Student: The target is a mycobacterial ribonuclease HI: MTDVVVIHTDGGCRPNPGPGGWGAVLRMRQHVREMCGGEAGSTSNNRMELTAPIMALEALTRPVSVHLYTDSTYVRNGITQWVAGWERNGWLTAAKQPVKNVDLWQRLQIACARHQVEWFWVKG

The starting binder is a nanobody: EVQLVESGGGVVQPGGSLRLSCVASRISVSSSNLAWYRQTPGNQRDWLATIASDGTLYYADSVKGRFTVSRDNAKNTVYLQMNSLRPEDTALYYCRDKLLQYWGQGTLVTVSS

Computed backbone of the complex, before any changes:
């Protein structure tokens, strides 16, 4: 039986843009780990929604199976609709500019490389 | 629209070798993290190996030393070289983009004495 790490994430800014925060709860069997962080400078809901899964995945020290839950429509749209095109064209817009939040999208891509991640989209 | 097409499966004797291919369409293997998995009936898919966009290689302990993942950017193809095959390697083999949520049909490998 392969253990699965269950991760729930959240992120946002108030106001948007503005200071932001993110959180994650990681569970495997009876072990629970909570993580959170903040951005004092100007950031956005989308950036915090990306940061939460990145930080949670980077905290895992060995390759594992992950069930990752997020209520972010932005992350869902990226994973299900946009990343394929970005991987096709080298992470550029039609105007040949880096895609918005490319720094975090590429960091997420790298964080996922080591693990077996399944995404679950939930209502916020 | 994105396709990952696995091929190269077949029937081989124990101790034999096969090379599987995964041809990608509508994504670039050089900008993607691609991985090989296998599945036997009634079981979950097991991860085997990953080639990351930066060229970093990862292997499951169960196949380390026997399987090698590589890619050819010009052909937009990822390979799995399987050596020293055993009957327990019999499975349906898939390649997958580690970020996209989608699976192909796979290619069947049968190792039988």

Where do they meet?

Tutor: On a mostly helical face of the target. Numbering runs sequentially along each chain, without an antibody scheme. The binder's CDR1 loop lies against target E87, and CDR2 reaches A113 and R114. CDR3 sets L99 against target I79, V83, Q109 and C112, while the framework meets target Q116. All structures and binding outcomes here are computed predictions, with no measurements behind them.

Student: Call the best design so far the reference. How should the binder variant S31->H rank against it?

Tutor: Above it, by prediction, so it becomes the reference. In CDR1, serine rests against target E87 and hydrogen bonds through its backbone to Q109. Histidine keeps both contacts and reaches target G90, so its ring probably helps by covering more surface. Binder K98 also gains a hydrogen bond to the target's A113 backbone.

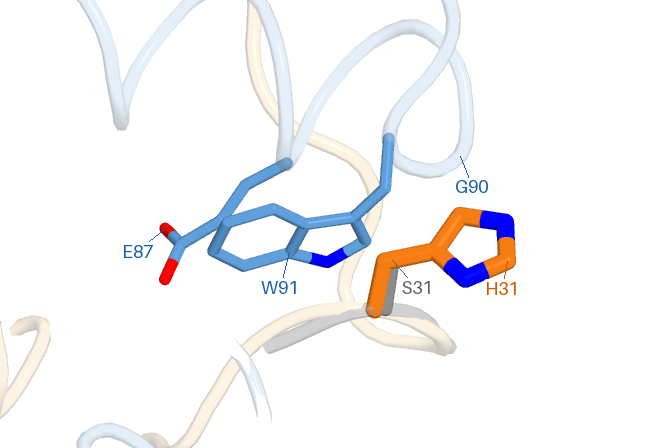
S31->H, with the old side chain in gray, the new one in orange, and target E87, G90 and W91 in blue. These views use one predicted model apiece and draw its polar contacts as dashes; the discussion ignores those that don't recur across predictions.

Student: Is L99->A predicted to be an improvement?

Tutor: No, a large step backward. Leucine lies against the largely hydrophobic patch of target I79, V83, Q109 and C112. With alanine, the binder cannot be placed reliably. A lone methyl group probably leaves too much of that patch uncovered.

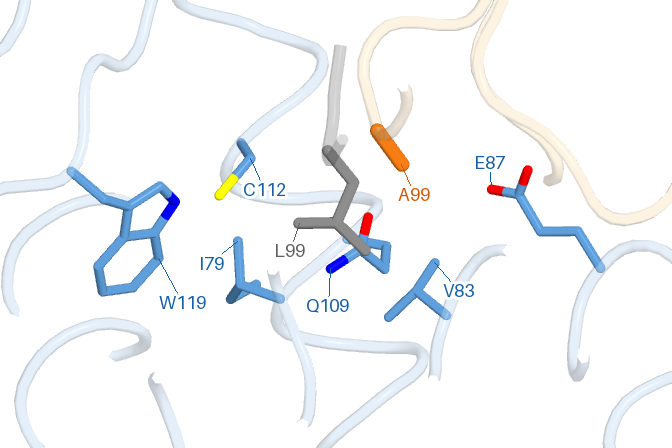
L99->A beside target I79, V83, Q109 and C112.

Student: Is Y58->D + D97->H expected to enhance or reduce affinity?

Tutor: It is expected to reduce it greatly. Binder Y58 leans on target A113 and R114, while binder D97 sits near the like-charged target E87. The variant's binding geometry is uncertain. Losing the aromatic ring may outweigh any relief of repulsion, but the two effects cannot be separated.

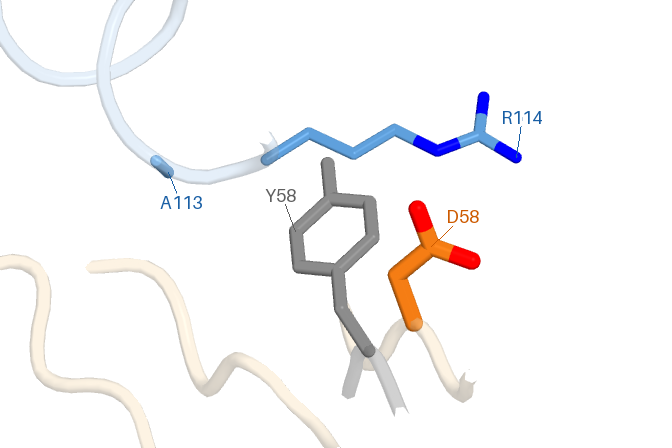
Y58->D beside target A113 and R114.

Student: How would you describe the impact of S53->Q on predicted binding?

Tutor: Negative, most likely. This CDR2 serine hydrogen bonds to target Q109, whereas glutamine only grazes Q109 and W91. Binder Y58 also loses its packing against target A113, and K98 its bond to that residue's backbone. The longer side chain seems poorly matched to so close a partner.

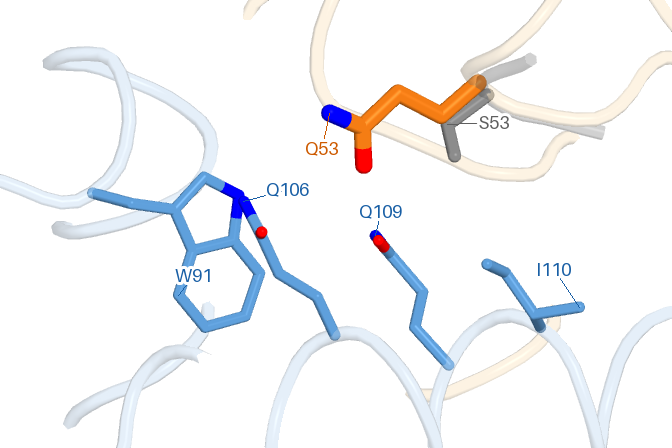
S53->Q among target W91, Q106, Q109 and I110.

Student: Where does S28->D + L99->V land relative to the reference?

Tutor: Far below it in the predictions, with no dependable placement. Binder S28 makes a backbone-to-backbone hydrogen bond with target E87, so aspartate would bring one acid near another. Valine has less reach than leucine toward the hydrophobic patch. Either could be responsible.

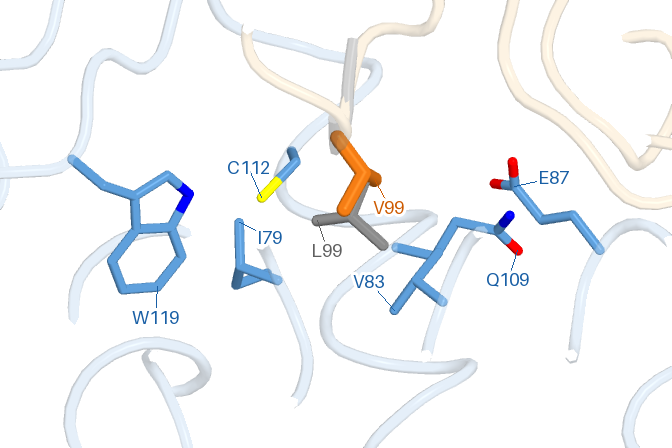
L99->V beside target I79, V83, Q109 and C112.

Student: Is I27->Y + Q101->Y enhancing, neutral or detrimental for affinity?

Tutor: Strongly detrimental, as computed. In the reference, binder I27 fits against target A84 and E87, and binder Q101 just brushes target W119 and W121. The variant has no trustworthy arrangement, so crowding by either new ring is only a guess.

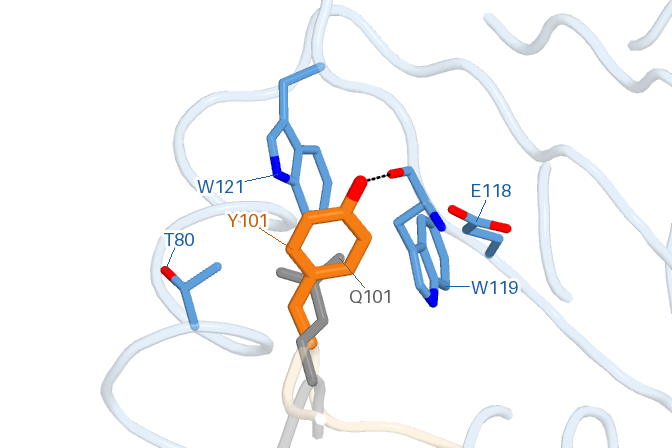
Q101->Y near target T80, E118, W119 and W121.

Student: How should R26->D + D97->K + L100->I rank?

Tutor: Far below the reference, by prediction. Binder R26 skims target A84 and R88, D97 neighbors target E87, and L100 rests on target V83 and A84. Both charge reversals look complementary on paper, yet no convincing complex emerges. The old contacts do not reveal which replacement does the harm.

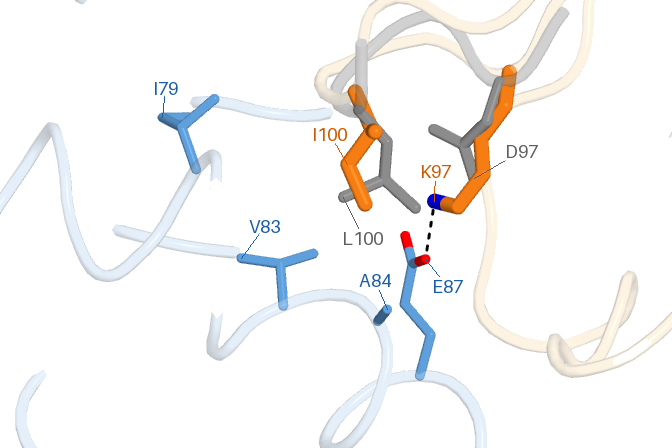
L100->I and D97->K beside target I79, V83, A84 and E87.

Student: Is S28->A + L99->F predicted to improve on the reference?

Tutor: Yes, by a wide margin, and both replacements carry forward. Alanine preserves the backbone bond to target E87. Phenylalanine retains leucine's partners and adds target W105 and L108, although binder K98 loses its packing on target A113 and its bond to Q116. Fuller coverage of the hydrophobic patch is the likely reason, but neither replacement appears alone.

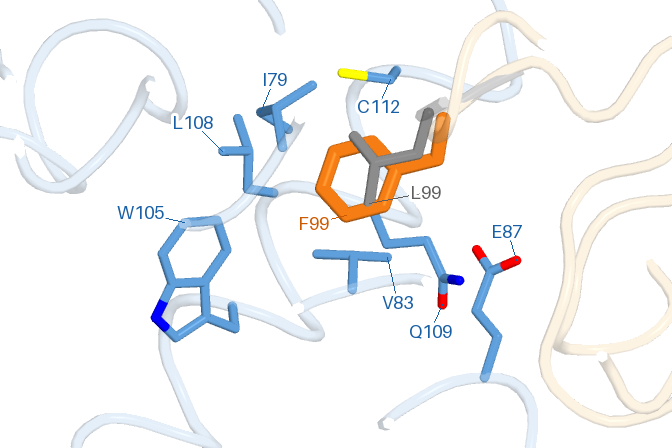
L99->F among target I79, V83, W105, L108 and C112.

Student: Is R26->D + S32->A + D54->N expected to raise or lower affinity?

Tutor: It is expected to do neither, so the reference stays. Binder D26 gains a hydrogen bond through its backbone to target R88, while A32 loses serine's bond to target E87. Binder position 54 rests on target I110 either way. The effects may all be small, or may cancel.

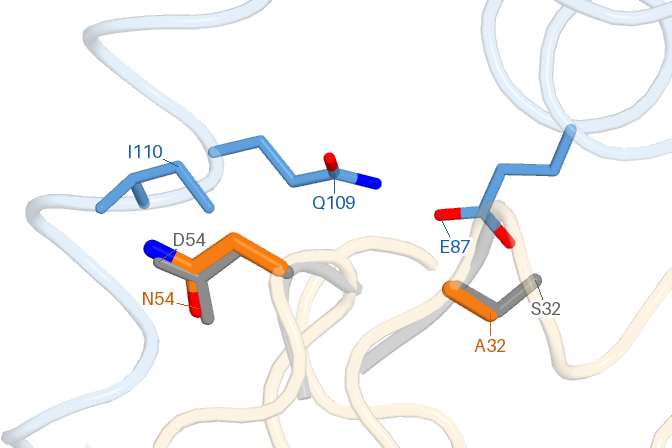
S32->A and D54->N near target E87, Q109 and I110.

Student: What is the predicted impact of H31->Y + D54->N + L100->G?

Tutor: Positive, most likely, and this becomes the reference. Tyrosine keeps histidine's contacts and adds target N89, and asparagine still lies against target I110. Glycine gives up leucine's packing on target V83, A84 and E87, but binder Y102 now meets A84 and binder S32 settles against E87. Glycine may let CDR3 adjust, though the credit belongs to the set.

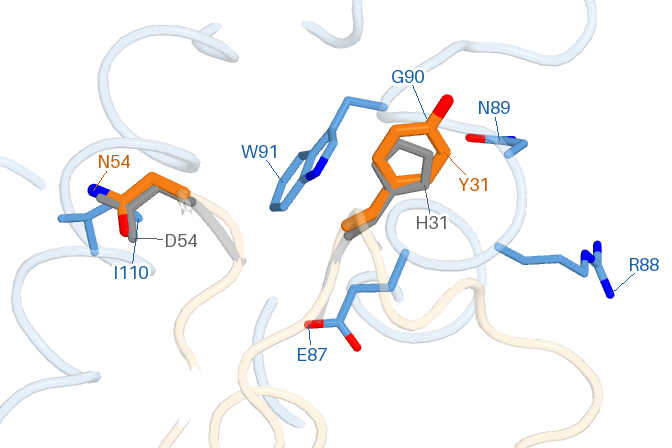
H31->Y and D54->N with target E87, N89, G90 and I110.

Student: Where does A28->P + S53->N land?

Tutor: Far below the reference, with no reliable predicted pose. Binder A28 bonds backbone to backbone with target E87, and S53 bonds to target Q109. Proline lacks an amide hydrogen and restricts the backbone, so it could disrupt the first of these bonds, but asparagine may contribute too.

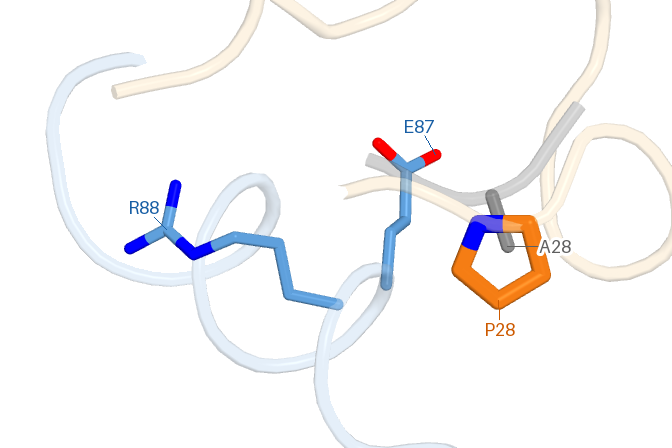
A28->P beside target E87 and R88.

Student: How would you classify A28->H + S53->N?

Tutor: Detrimental to predicted affinity. Histidine keeps the backbone bond to target E87, leans on R88 and bonds to its backbone, while asparagine still bonds to target Q109. However, binder N33 loses its packing on target Q109, and Y37 its packing on target Q116. Since this variant and the previous one share S53->N, the milder loss suggests that position 28 tolerates histidine better than proline.

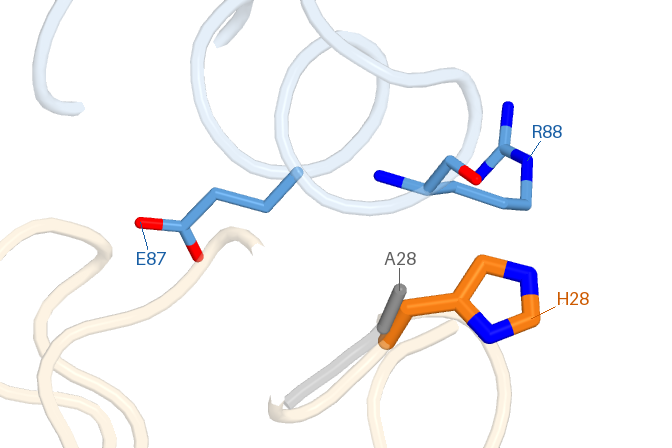
A28->H beside target E87 and R88.

Student: How should Y31->R rank against the reference?

Tutor: Level with it, by prediction, so tyrosine stays. Arginine still covers target E87 and G90, and trades the N89 contact for hydrogen bonds to the E87 and R88 backbones. Binder S32 and N33 lose packing on target E87 and Q109, respectively, which may offset those bonds.

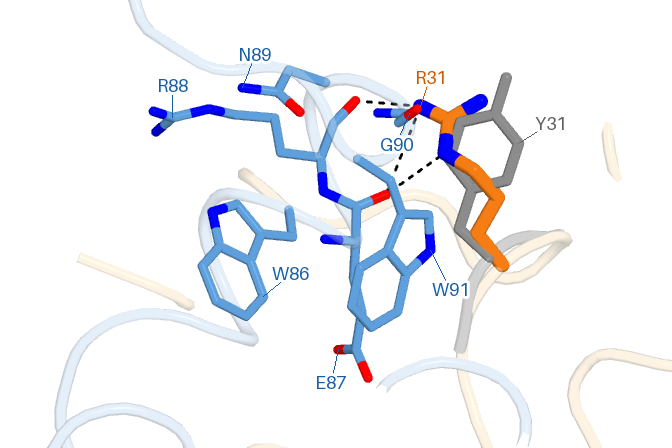
Y31->R along target residues W86 to W91.

Student: Is S32->E + K98->N + F99->M predicted to be an improvement?

Tutor: No, a big step backward. Glutamate replaces serine's hydrogen bond to target E87 with a repelling charge. Asparagine bonds to the target backbone at C112, where lysine reaches A113 and H115. Methionine misses target W91 and C112, both of which phenylalanine touches in the current reference. Each replacement could cost something.

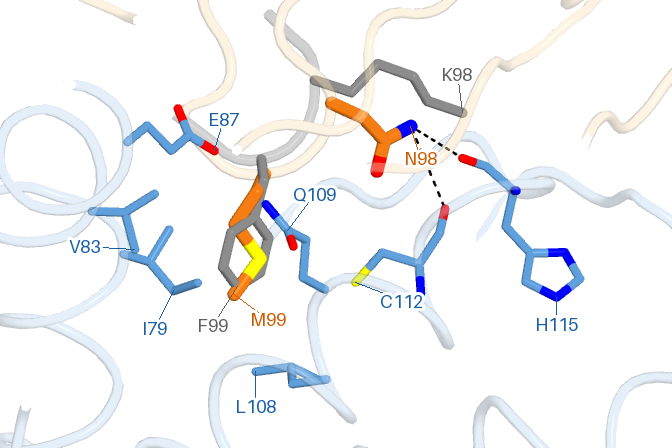
F99->M and K98->N with target I79, V83, L108, C112 and H115.

Student: Is N33->L + F99->V + Q101->F expected to enhance or reduce affinity?

Tutor: A sharp reduction is expected, and the binder's position becomes uncertain. Leucine cannot reproduce the side-chain hydrogen bond from binder N33 to the target's Q109 backbone, and valine is probably too small for the hydrophobic patch. Binder Q101 has only glancing contact with target I79 and W119, so its replacement is hard to judge.

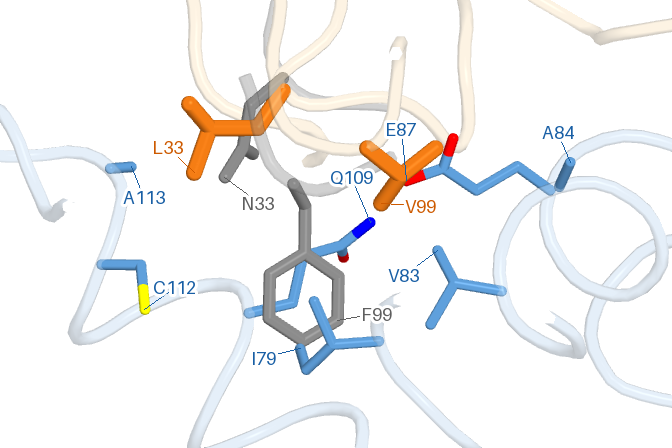
F99->V and N33->L, overlaid on the reference pose, with target I79, V83, Q109, C112 and A113.

Student: What impact does K98->V have on modelled binding?

Tutor: Strongly negative, most likely. Lysine's hydrogen bonds to the target backbone at A113 and H115 give way to packing on Q109, C112 and A113, and the binder shifts. New bonds form elsewhere, but CDR1 loses the Y31 bond to target Q109, the S32 bond to E87 and the I27 contact with A84. Lysine's long, charged side chain plausibly suits the carbonyls at this helix end and holds the binder in register.

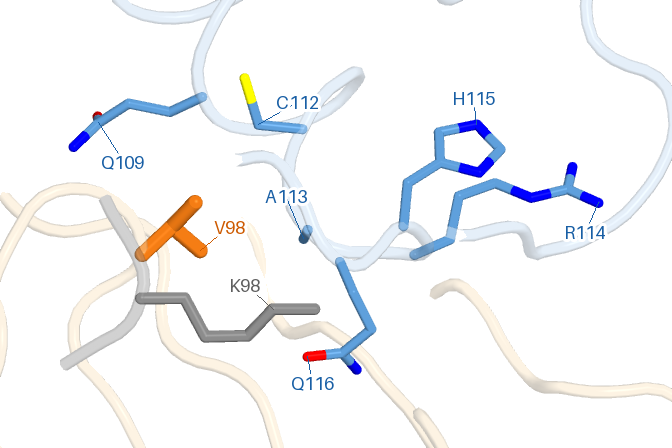
K98->V beside target Q109, C112, A113 and H115.

Student: Where does N54->K + D97->Y land?

Tutor: Far below the reference, as computed. Lysine still rests on target I110. Tyrosine removes the like-charge pairing with target E87, and both packs and hydrogen bonds with A84 and E87. Despite further gains elsewhere, binder I27, A28 and Y31 all lose contacts with E87. Tyrosine may be displacing CDR1, though lysine's part is not isolated.

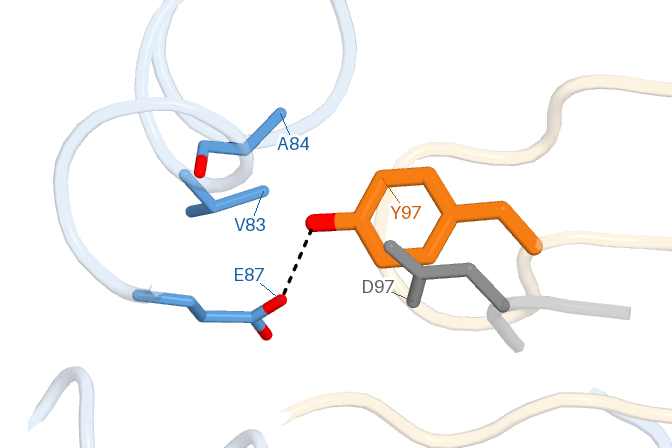
D97->Y beside target V83, A84 and E87.

Student: Is Y31->W enhancing, neutral or detrimental?

Tutor: Neutral for predicted affinity, so the reference is unchanged. Tryptophan keeps the contacts with target E87, G90 and Q109, and exchanges N89 for W91. The larger ring seems to move the contact without improving it.

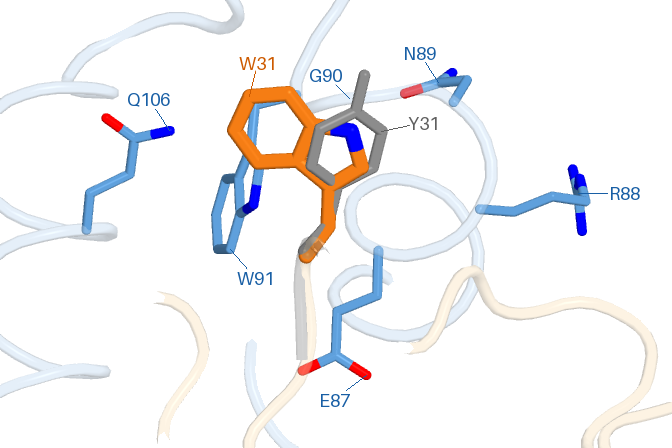
Y31->W near target E87, N89, G90 and W91.

Student: How should Y31->R + Y58->T rank?

Tutor: Far below the reference, with no credible predicted complex. Y31->R alone is neutral, which points to Y58->T, at least in this combination. Threonine probably cannot span target A113 and R114 as the tyrosine ring does.

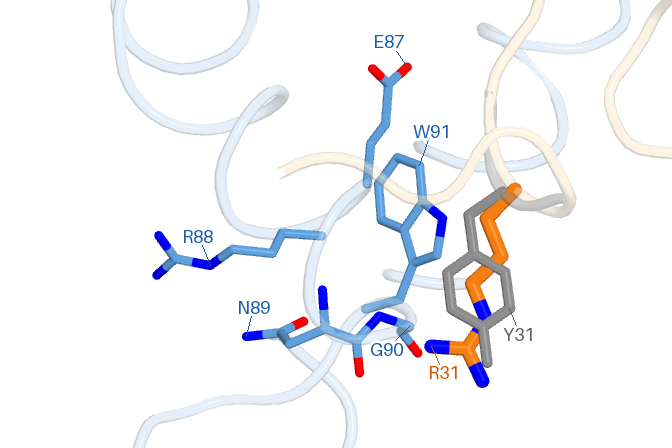
Y31->R, overlaid on the reference pose, with target residues E87 to W91.

Student: Which design is best overall?

Tutor: The one carrying S28->A + S31->Y + D54->N + L99->F + L100->G. It is predicted to bind far better than the start, and its interface is modelled with confidence.

Its sequence is: EVQLVESGGGVVQPGGSLRLSCVASRIAVSYSNLAWYRQTPGNQRDWLATIASNGTLYYADSVKGRFTVSRDNAKNTVYLQMNSLRPEDTALYYCRDKFGQYWGQGTLVTVSS

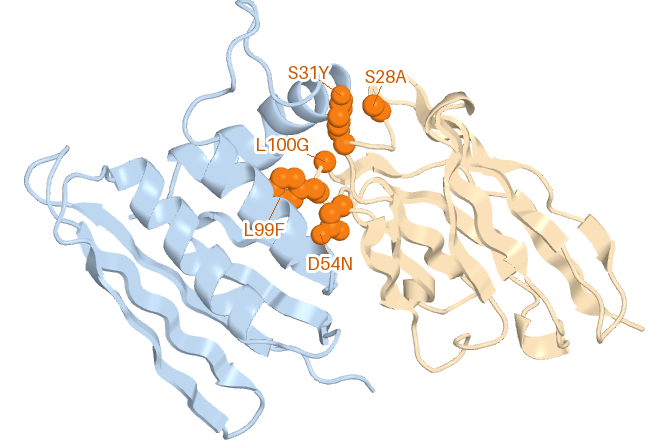
The final complex, with the target in pale blue, the binder in pale orange, and side chains that differ from the start as orange spheres.

Student: What does this target want from a binder?

Tutor: The predictions favor a large hydrophobic side chain at binder position 99, with phenylalanine covering target I79, V83, W91, W105, L108, Q109 and C112. Nearby, they favor lysine at 98 for the target backbone at A113 and H115, and tyrosine at 58 against target A113 and R114. Small polar residues, binder N33 and S53, supply hydrogen bonds to target Q109.

They also favor keeping CDR1 against target E87, through I27, the backbone at 28 and a sizable residue at 31, where tyrosine, arginine and tryptophan fare alike. Binder position 100 can do without a side chain in the best combination.

They argue against shrinking 99, or putting valine at 98 or glutamine at 53. On the evidence of combined replacements, proline at 28, an acid at 32 and loss of the ring at 58 are also best avoided. Every variant that replaces binder D97 fares far worse, though always alongside other replacements, so easing its repulsion with target E87 is no sure gain.